Designing a minibinder for a Bacteroidales winged helix-turn-helix protein

The binder covers a surface of the target where a helix, carrying both nonpolar and charged side chains, lies beside short strands and an acidic loop. The target is a winged helix-turn-helix domain-containing protein from Bacteroidales, and the binder is a helical minibinder of 94 residues.

Target sequence: MLKELINSDTKLICDTLAEKGMLTIHDLEVITGYREMYIYLALGWLSKENKINYVEKDDDLYIELNA

Starting binder: HKTRAEIFRKMMRAARKINGGPKARRIAQLIKELIHVVVSGPSLRLMRRVLRRFHQLVREAVEELFRRDLRAQRENLRQVDDVFRELRQIIDNA

Predicted starting complex, target first:
Amino acid sequence: MLKELINSDTKLICDTLAEKGMLTIHDLEVITGYREMYIYLALGWLSKENKINYVEKDDDLYIELNA
Amino acid sequence: HKTRAEIFRKMMRAARKINGGPKARRIAQLIKELIHVVVSGPSLRLMRRVLRRFHQLVREAVEELFRRDLRAQRENLRQVDDVFRELRQIIDNA
């Protein structure tokens, strides 16, 4: 149940990363309109599926799609 | 990799220390899901930074979830603070 809910939330995040490339948490908030907490939860799920990587760039956290 | 798995297991054990009714269980589950993000961090420094942000976010969630029950709110904030203190120690000892 929790996983199924997160899957529906993650499609927009994945589509955004595919379109725009590597983004910060703030970028994802602005583009998707999701609250920061919801983005972190979706990212946690995507990470468990090996669909994204967390990257440190310019002293900030970026998210990118895994190939 | 072995170290990340040990960090993960310790953090999950700490999150299970939150107890109470259905709302407290939701807070514990929230923390467990956030732990997946923490242990995926690219460095210990970033893991600490993310953990500090998560502590603040979870406190805000508790304040909202228990806005009508100040006693339960204080107890759950205390439990959250204790858990995040343990989570920070796990990273610091890694």

The binder meets the target through its second and third helices and the loop between them. Each variant makes one or more swaps in the template, meaning the best design so far. All structures and effects on binding here are computed judgments of a modelled interface, not measurements.

1. What does L34V, a shorter side chain in the binder's second helix, do? Prediction: computed binding goes down sharply. In the template, L34 rests against target M37 and L41, whereas the variant cannot be placed reliably on the target. Valine may be too short to reach this nonpolar patch, and it is also less suited to a helix.

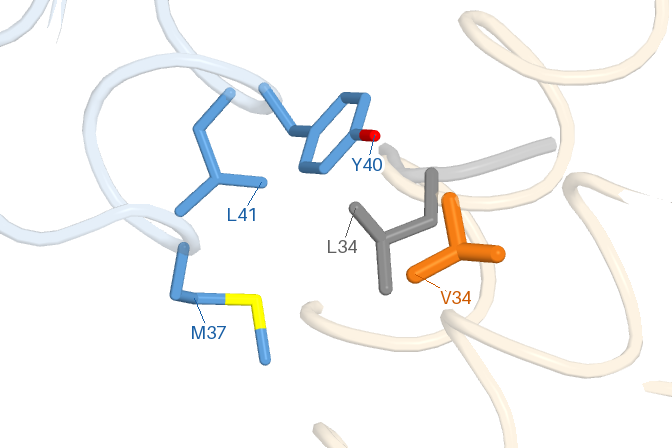
L34V laid onto the earlier design's pose near target M37, Y40 and L41, with the old side chain gray, the new one orange and target residues blue. Dashes in these pictures mark polar contacts in a single prediction; the description keeps to bonds found in a majority of the models.

2. How does the binder fare with S40V+R45Y, on either side of its loop? Prediction: it is a far poorer predicted binder. Binder S40 lies against target Y54, and R45 forms salt bridges with target E56 and D59. The variant has no dependable bound position. Losing a positive charge beside acidic residues is a plausible cause, but the effects of the two swaps cannot be separated.

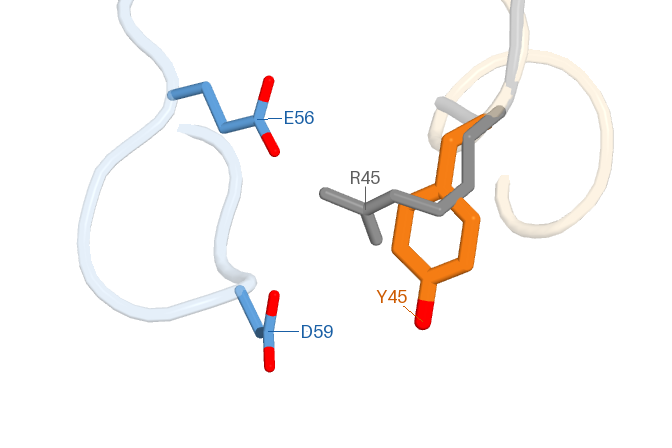
R45Y with target E56 and D59.

3. What follows from F54W in the binder's third helix? Prediction: predicted affinity falls steeply. Binder F54 sits against target Y40, and with tryptophan no convincing complex emerges. Both side chains are aromatic, so the likely difficulty is fitting the larger ring into this space.

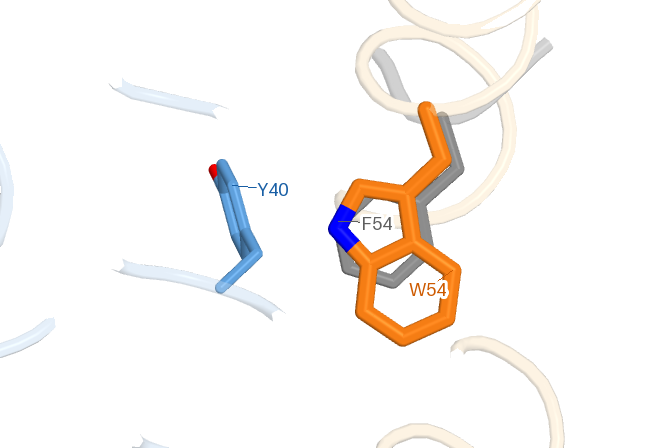
F54W with target Y40.

4. What happens with S43W+L57H, in the binder's loop and third helix? Prediction: computed binding drops a long way. In the template, S43 hydrogen-bonds to target E56, and L57 nestles among target E36, M37 and Y40. The variant's placement is too uncertain to read new contacts. Tryptophan replaces a small hydroxyl group with bulk and histidine adds polarity, so either or both could be responsible.

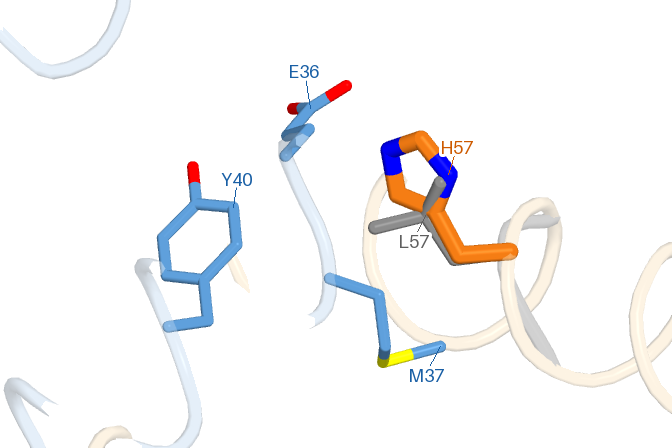
L57H laid onto the earlier design's pose, with target E36, M37 and Y40.

5. How does E64D, which shortens an acidic side chain in the third helix, compare? Prediction: this is a poorer predicted binder. Binder E64 only grazes target R35, and D64 grazes target M1 instead, while binder L30 gains contact with target L2. These contacts do not explain the decline, though aspartate's weaker preference for helices may contribute.

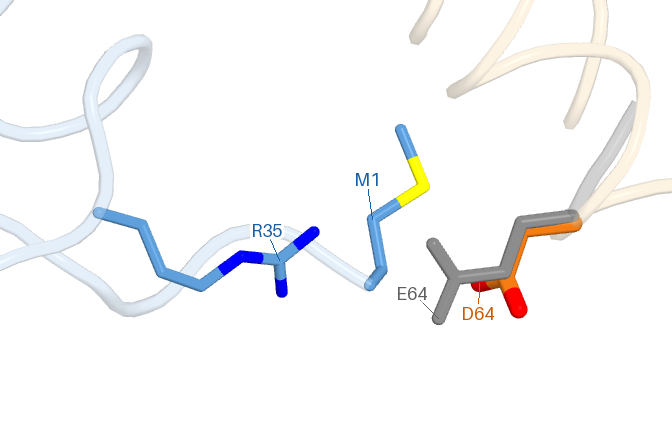
E64D with target M1 and R35.

6. What is the effect of L57K in the third helix? Prediction: there is a large fall in predicted affinity. Leucine contacts target E36, M37 and Y40, while the lysine variant finds no trustworthy position. Although lysine could in principle pair with E36, tucking its charge against methionine and tyrosine probably costs more than such a pairing returns.

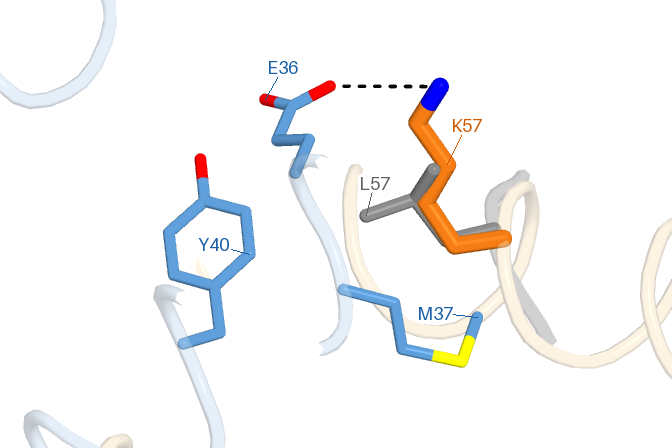
L57K with target E36, M37 and Y40.

7. What comes of L30I, a change of branching in the second helix? Prediction: computed binding goes up, and the variant becomes the template. Leucine touches target M37 and L41, while isoleucine keeps only M37. Elsewhere, binder L34 gains target Y40 and binder V37 gains target L43, although R45 loses its salt bridges to target E56 and D59. The benefit may come from how the whole helix settles, more than from isoleucine's own contacts.

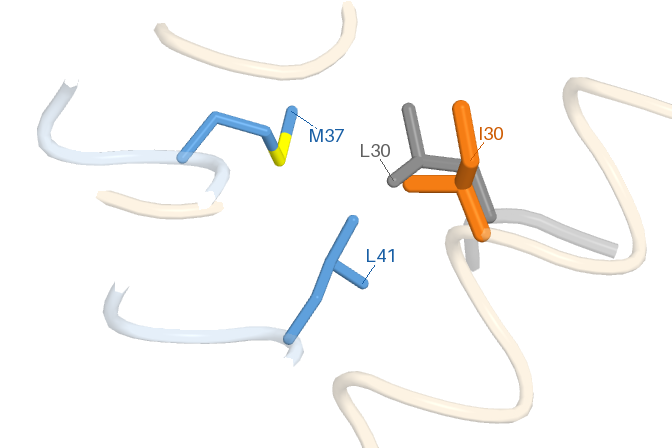
L30I with target M37 and L41.

8. How does the template respond to E33I, which trades a charge for a nonpolar group in the second helix? Prediction: predicted affinity rises, and the swap is carried forward. Glutamate forms a salt bridge with target K48, whereas isoleucine lies across target L41, G44 and W45. Binder R45 recovers its salt bridges, and binder L34 loses contact with target M37. Glycine has no side chain, so G44 probably leaves a hollow between its nonpolar neighbours that suits an uncharged, branched residue.

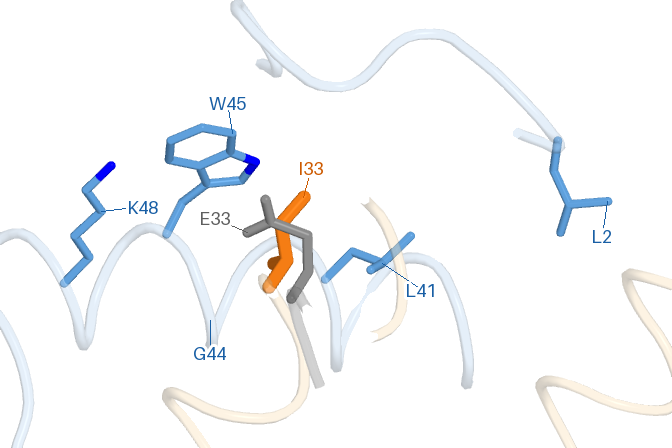
E33I with target L2, L41, G44, W45 and K48.

9. What does L65M do, farther along the third helix? Prediction: computed binding stays about the same, and the template keeps leucine. Binder L65 only brushes target M1, and methionine makes no lasting contact. There seems to be little here to gain or lose by exchanging similar side chains.

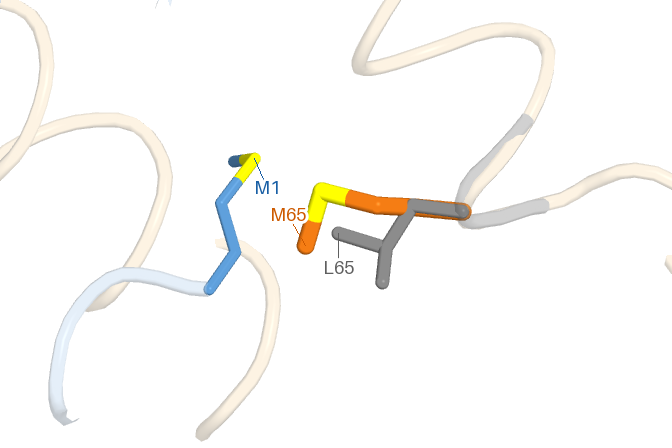
L65M with target M1.

10. Where does G41L+F54L, in the binder's loop and third helix, leave the design? Prediction: it is a better predicted binder, and both swaps enter the template. Binder G41 has no consistent partner, but leucine there reaches target Y54 and L61. Binder L54 keeps the contact that phenylalanine makes with target Y40. Nearby, binder L34 regains target M37, V37 picks up target Y40, and P42 shifts from target L61 to Y54. Covering nonpolar surface on the strands is an appealing explanation, but neither swap is tested alone.

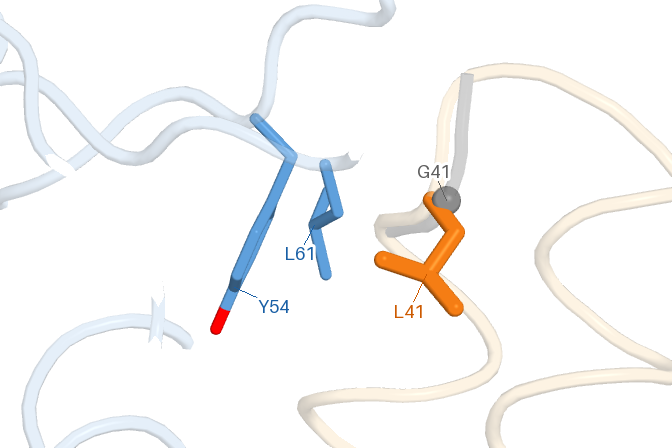
G41L with target Y54 and L61.

11. What happens when Q29E adds a negative charge to the second helix? Prediction: predicted affinity hardly moves, so the template stands. Glutamine skims target I6, while glutamate has no regular partner, and binder R45 sits less closely against target D59. Position 29 appears to lie at the margin of the interface.

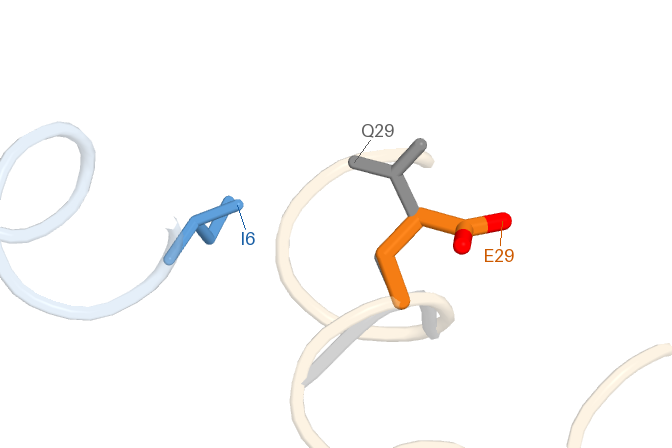
Q29E with target I6.

12. How does I30W, a much larger side chain in the second helix, fare? Prediction: computed binding is essentially level, and isoleucine stays. In the current template, I30 leans on target L2 and I6. Tryptophan keeps L2 and exchanges I6 for target M37 and L41. The site seems to have room for bulk without rewarding it.

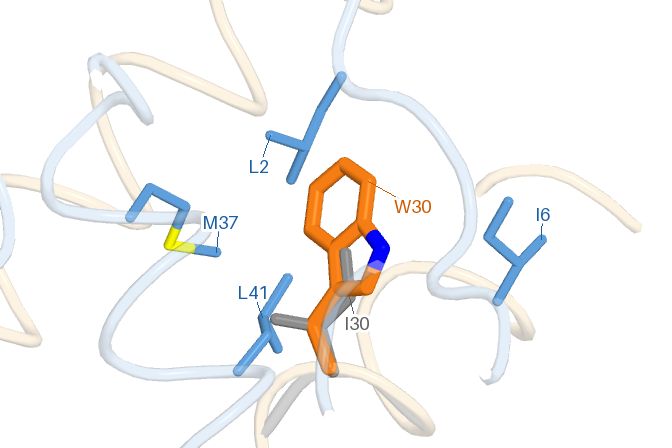
I30W with target L2, I6, M37 and L41.

13. What does L57H do by itself in this template? Prediction: it is about as good a predicted binder, and the swap is not adopted. Histidine gives up leucine's contact with target Y40, stays against E36 and M37, and adds a hydrogen bond to E36, which may compensate. Unlike lysine, it can readily remain uncharged. The result casts suspicion on S43W in variant 4, but the template has changed since then and may simply be more forgiving.

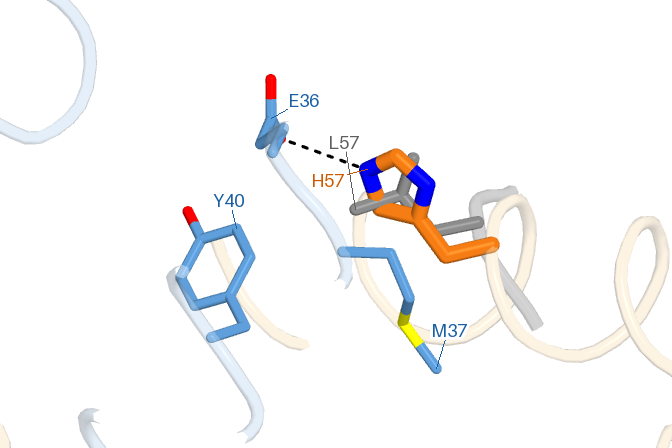
L57H with target E36, M37 and Y40.

14. What is the result of R26L in the second helix? Prediction: predicted affinity holds roughly steady, and the template keeps arginine. Binder R26 lies along target L2 and I6, while the shorter leucine has no sustained contact. Those interactions apparently contribute little.

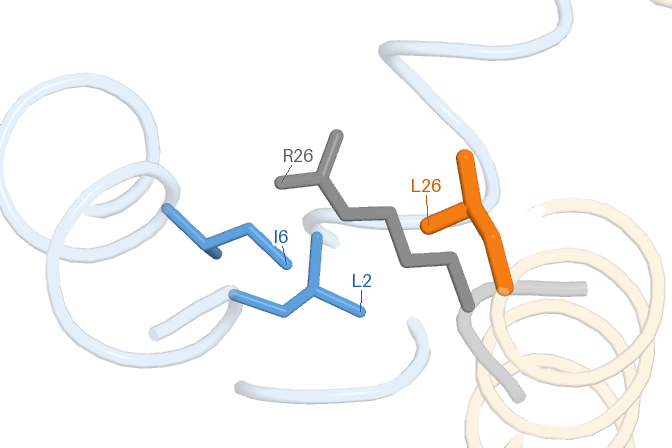
R26L with target L2 and I6.

15. And what of R26K, which keeps the positive charge there? Prediction: computed binding shows no real change, and the template remains. Lysine also lets go of target L2 and I6. Together with leucine, it suggests that neither charge nor contact at binder position 26 is essential.

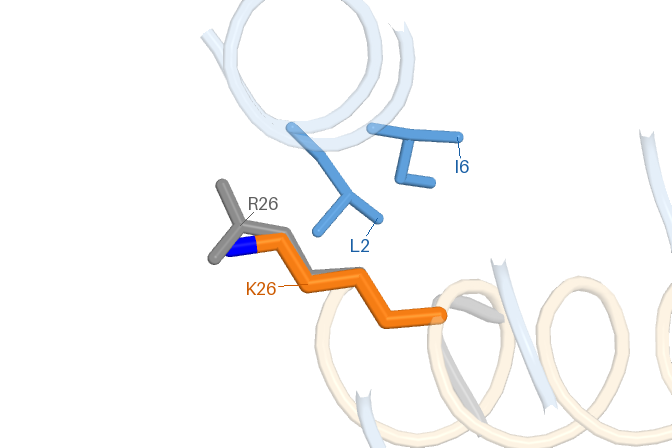
R26K with target L2 and I6.

16. How does a polar side chain, I30Q, compare in the second helix? Prediction: the variant is a comparable predicted binder, and isoleucine is retained. Glutamine touches target L2 and L41 in place of L2 and I6, perhaps using the nonpolar stem of its side chain. In this template, position 30 appears tolerant of both size and polarity.

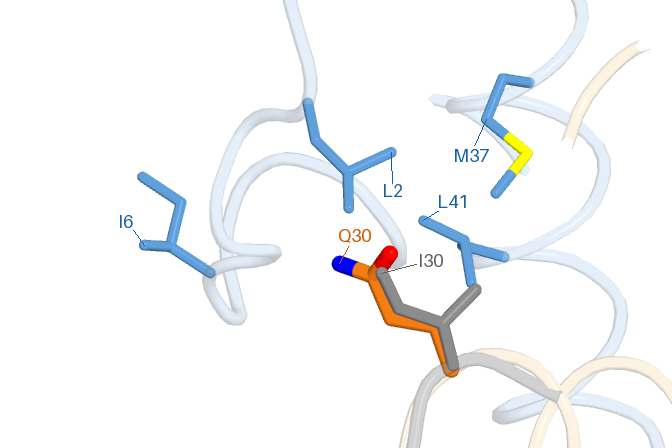
I30Q with target L2, I6, M37 and L41.

17. What follows from reversing a charge in the third helix with R49E? Prediction: predicted affinity is about unchanged, and arginine stays. Binder R49 hydrogen-bonds to the backbone of target D59 and forms a salt bridge with D60. Glutamate holds no stable contact, while binder P42 gains target V55. The lost interactions may be worth little because water competes for them.

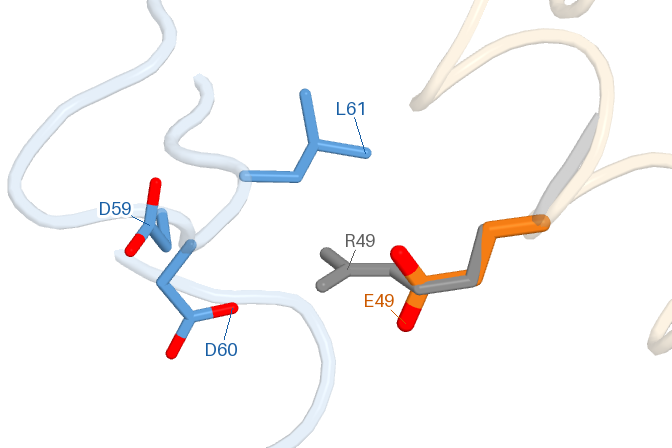
R49E with target D59, D60 and L61.

18. What does I33T+L44K, in the second and third helices, do? Prediction: computed binding remains much the same, and neither swap is kept. Threonine covers target L41, G44 and W45 as isoleucine does, and binder position 44 has no persistent target contact with either side chain. Threonine shares isoleucine's branching, which fits the idea that an uncharged, branched shape suits this site, although it is not tested alone.

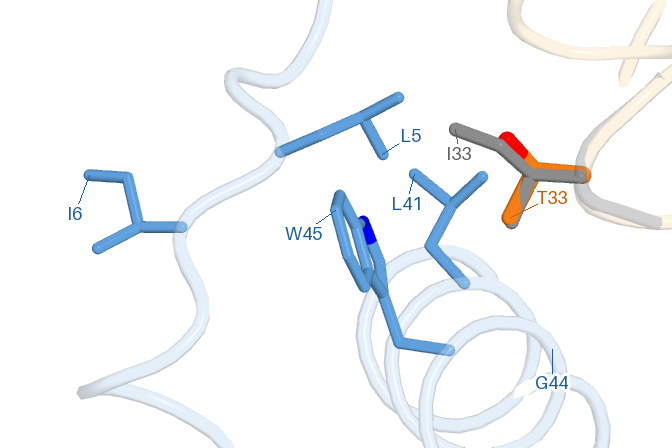
I33T with target L5, I6, L41, G44 and W45.

The best design overall is variant 10, which carries L30I+E33I+G41L+F54L. It is a far better predicted binder than the start, and its interface is modelled with confidence.

Final binder: HKTRAEIFRKMMRAARKINGGPKARRIAQIIKILIHVVVSLPSLRLMRRVLRRLHQLVREAVEELFRRDLRAQRENLRQVDDVFRELRQIIDNA

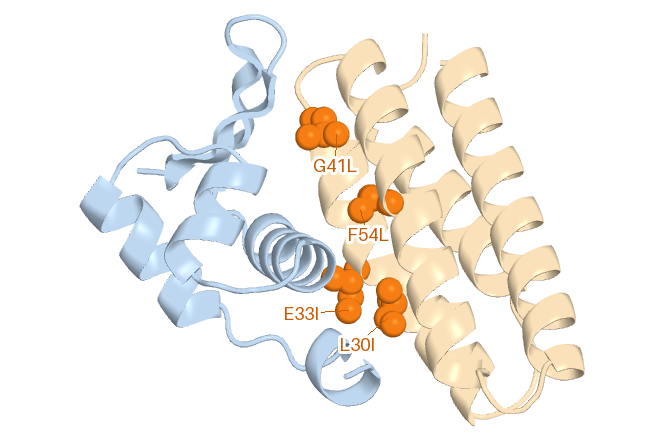
The whole final complex, with the target pale blue, the binder pale orange and the side chains that differ from the start as orange spheres.

The predictions favor a largely nonpolar face against the target helix that runs through M37, Y40, L41, G44 and W45. On the binder, that means an uncharged, branched residue at 33, leucine at 34 and valine at 37, with leucine or histidine at 57. Leucines at binder 41 and 54 are favored as a pair, the first reaching the target's strands and the second meeting target Y40. Isoleucine is preferred to leucine at binder 30, though tryptophan and glutamine do about as well in the final design.

Around this face, the best design keeps binder S43 and R45 beside the target's acidic E56 and D59, although their individual value is untested. Binder positions 26, 29, 44, 49 and 65 tolerate the swaps tried. Judging from the starting template, the predictions disfavor valine at 34, tryptophan at 54, lysine at 57 and aspartate at 64, along with the pairs S40V+R45Y and S43W+L57H.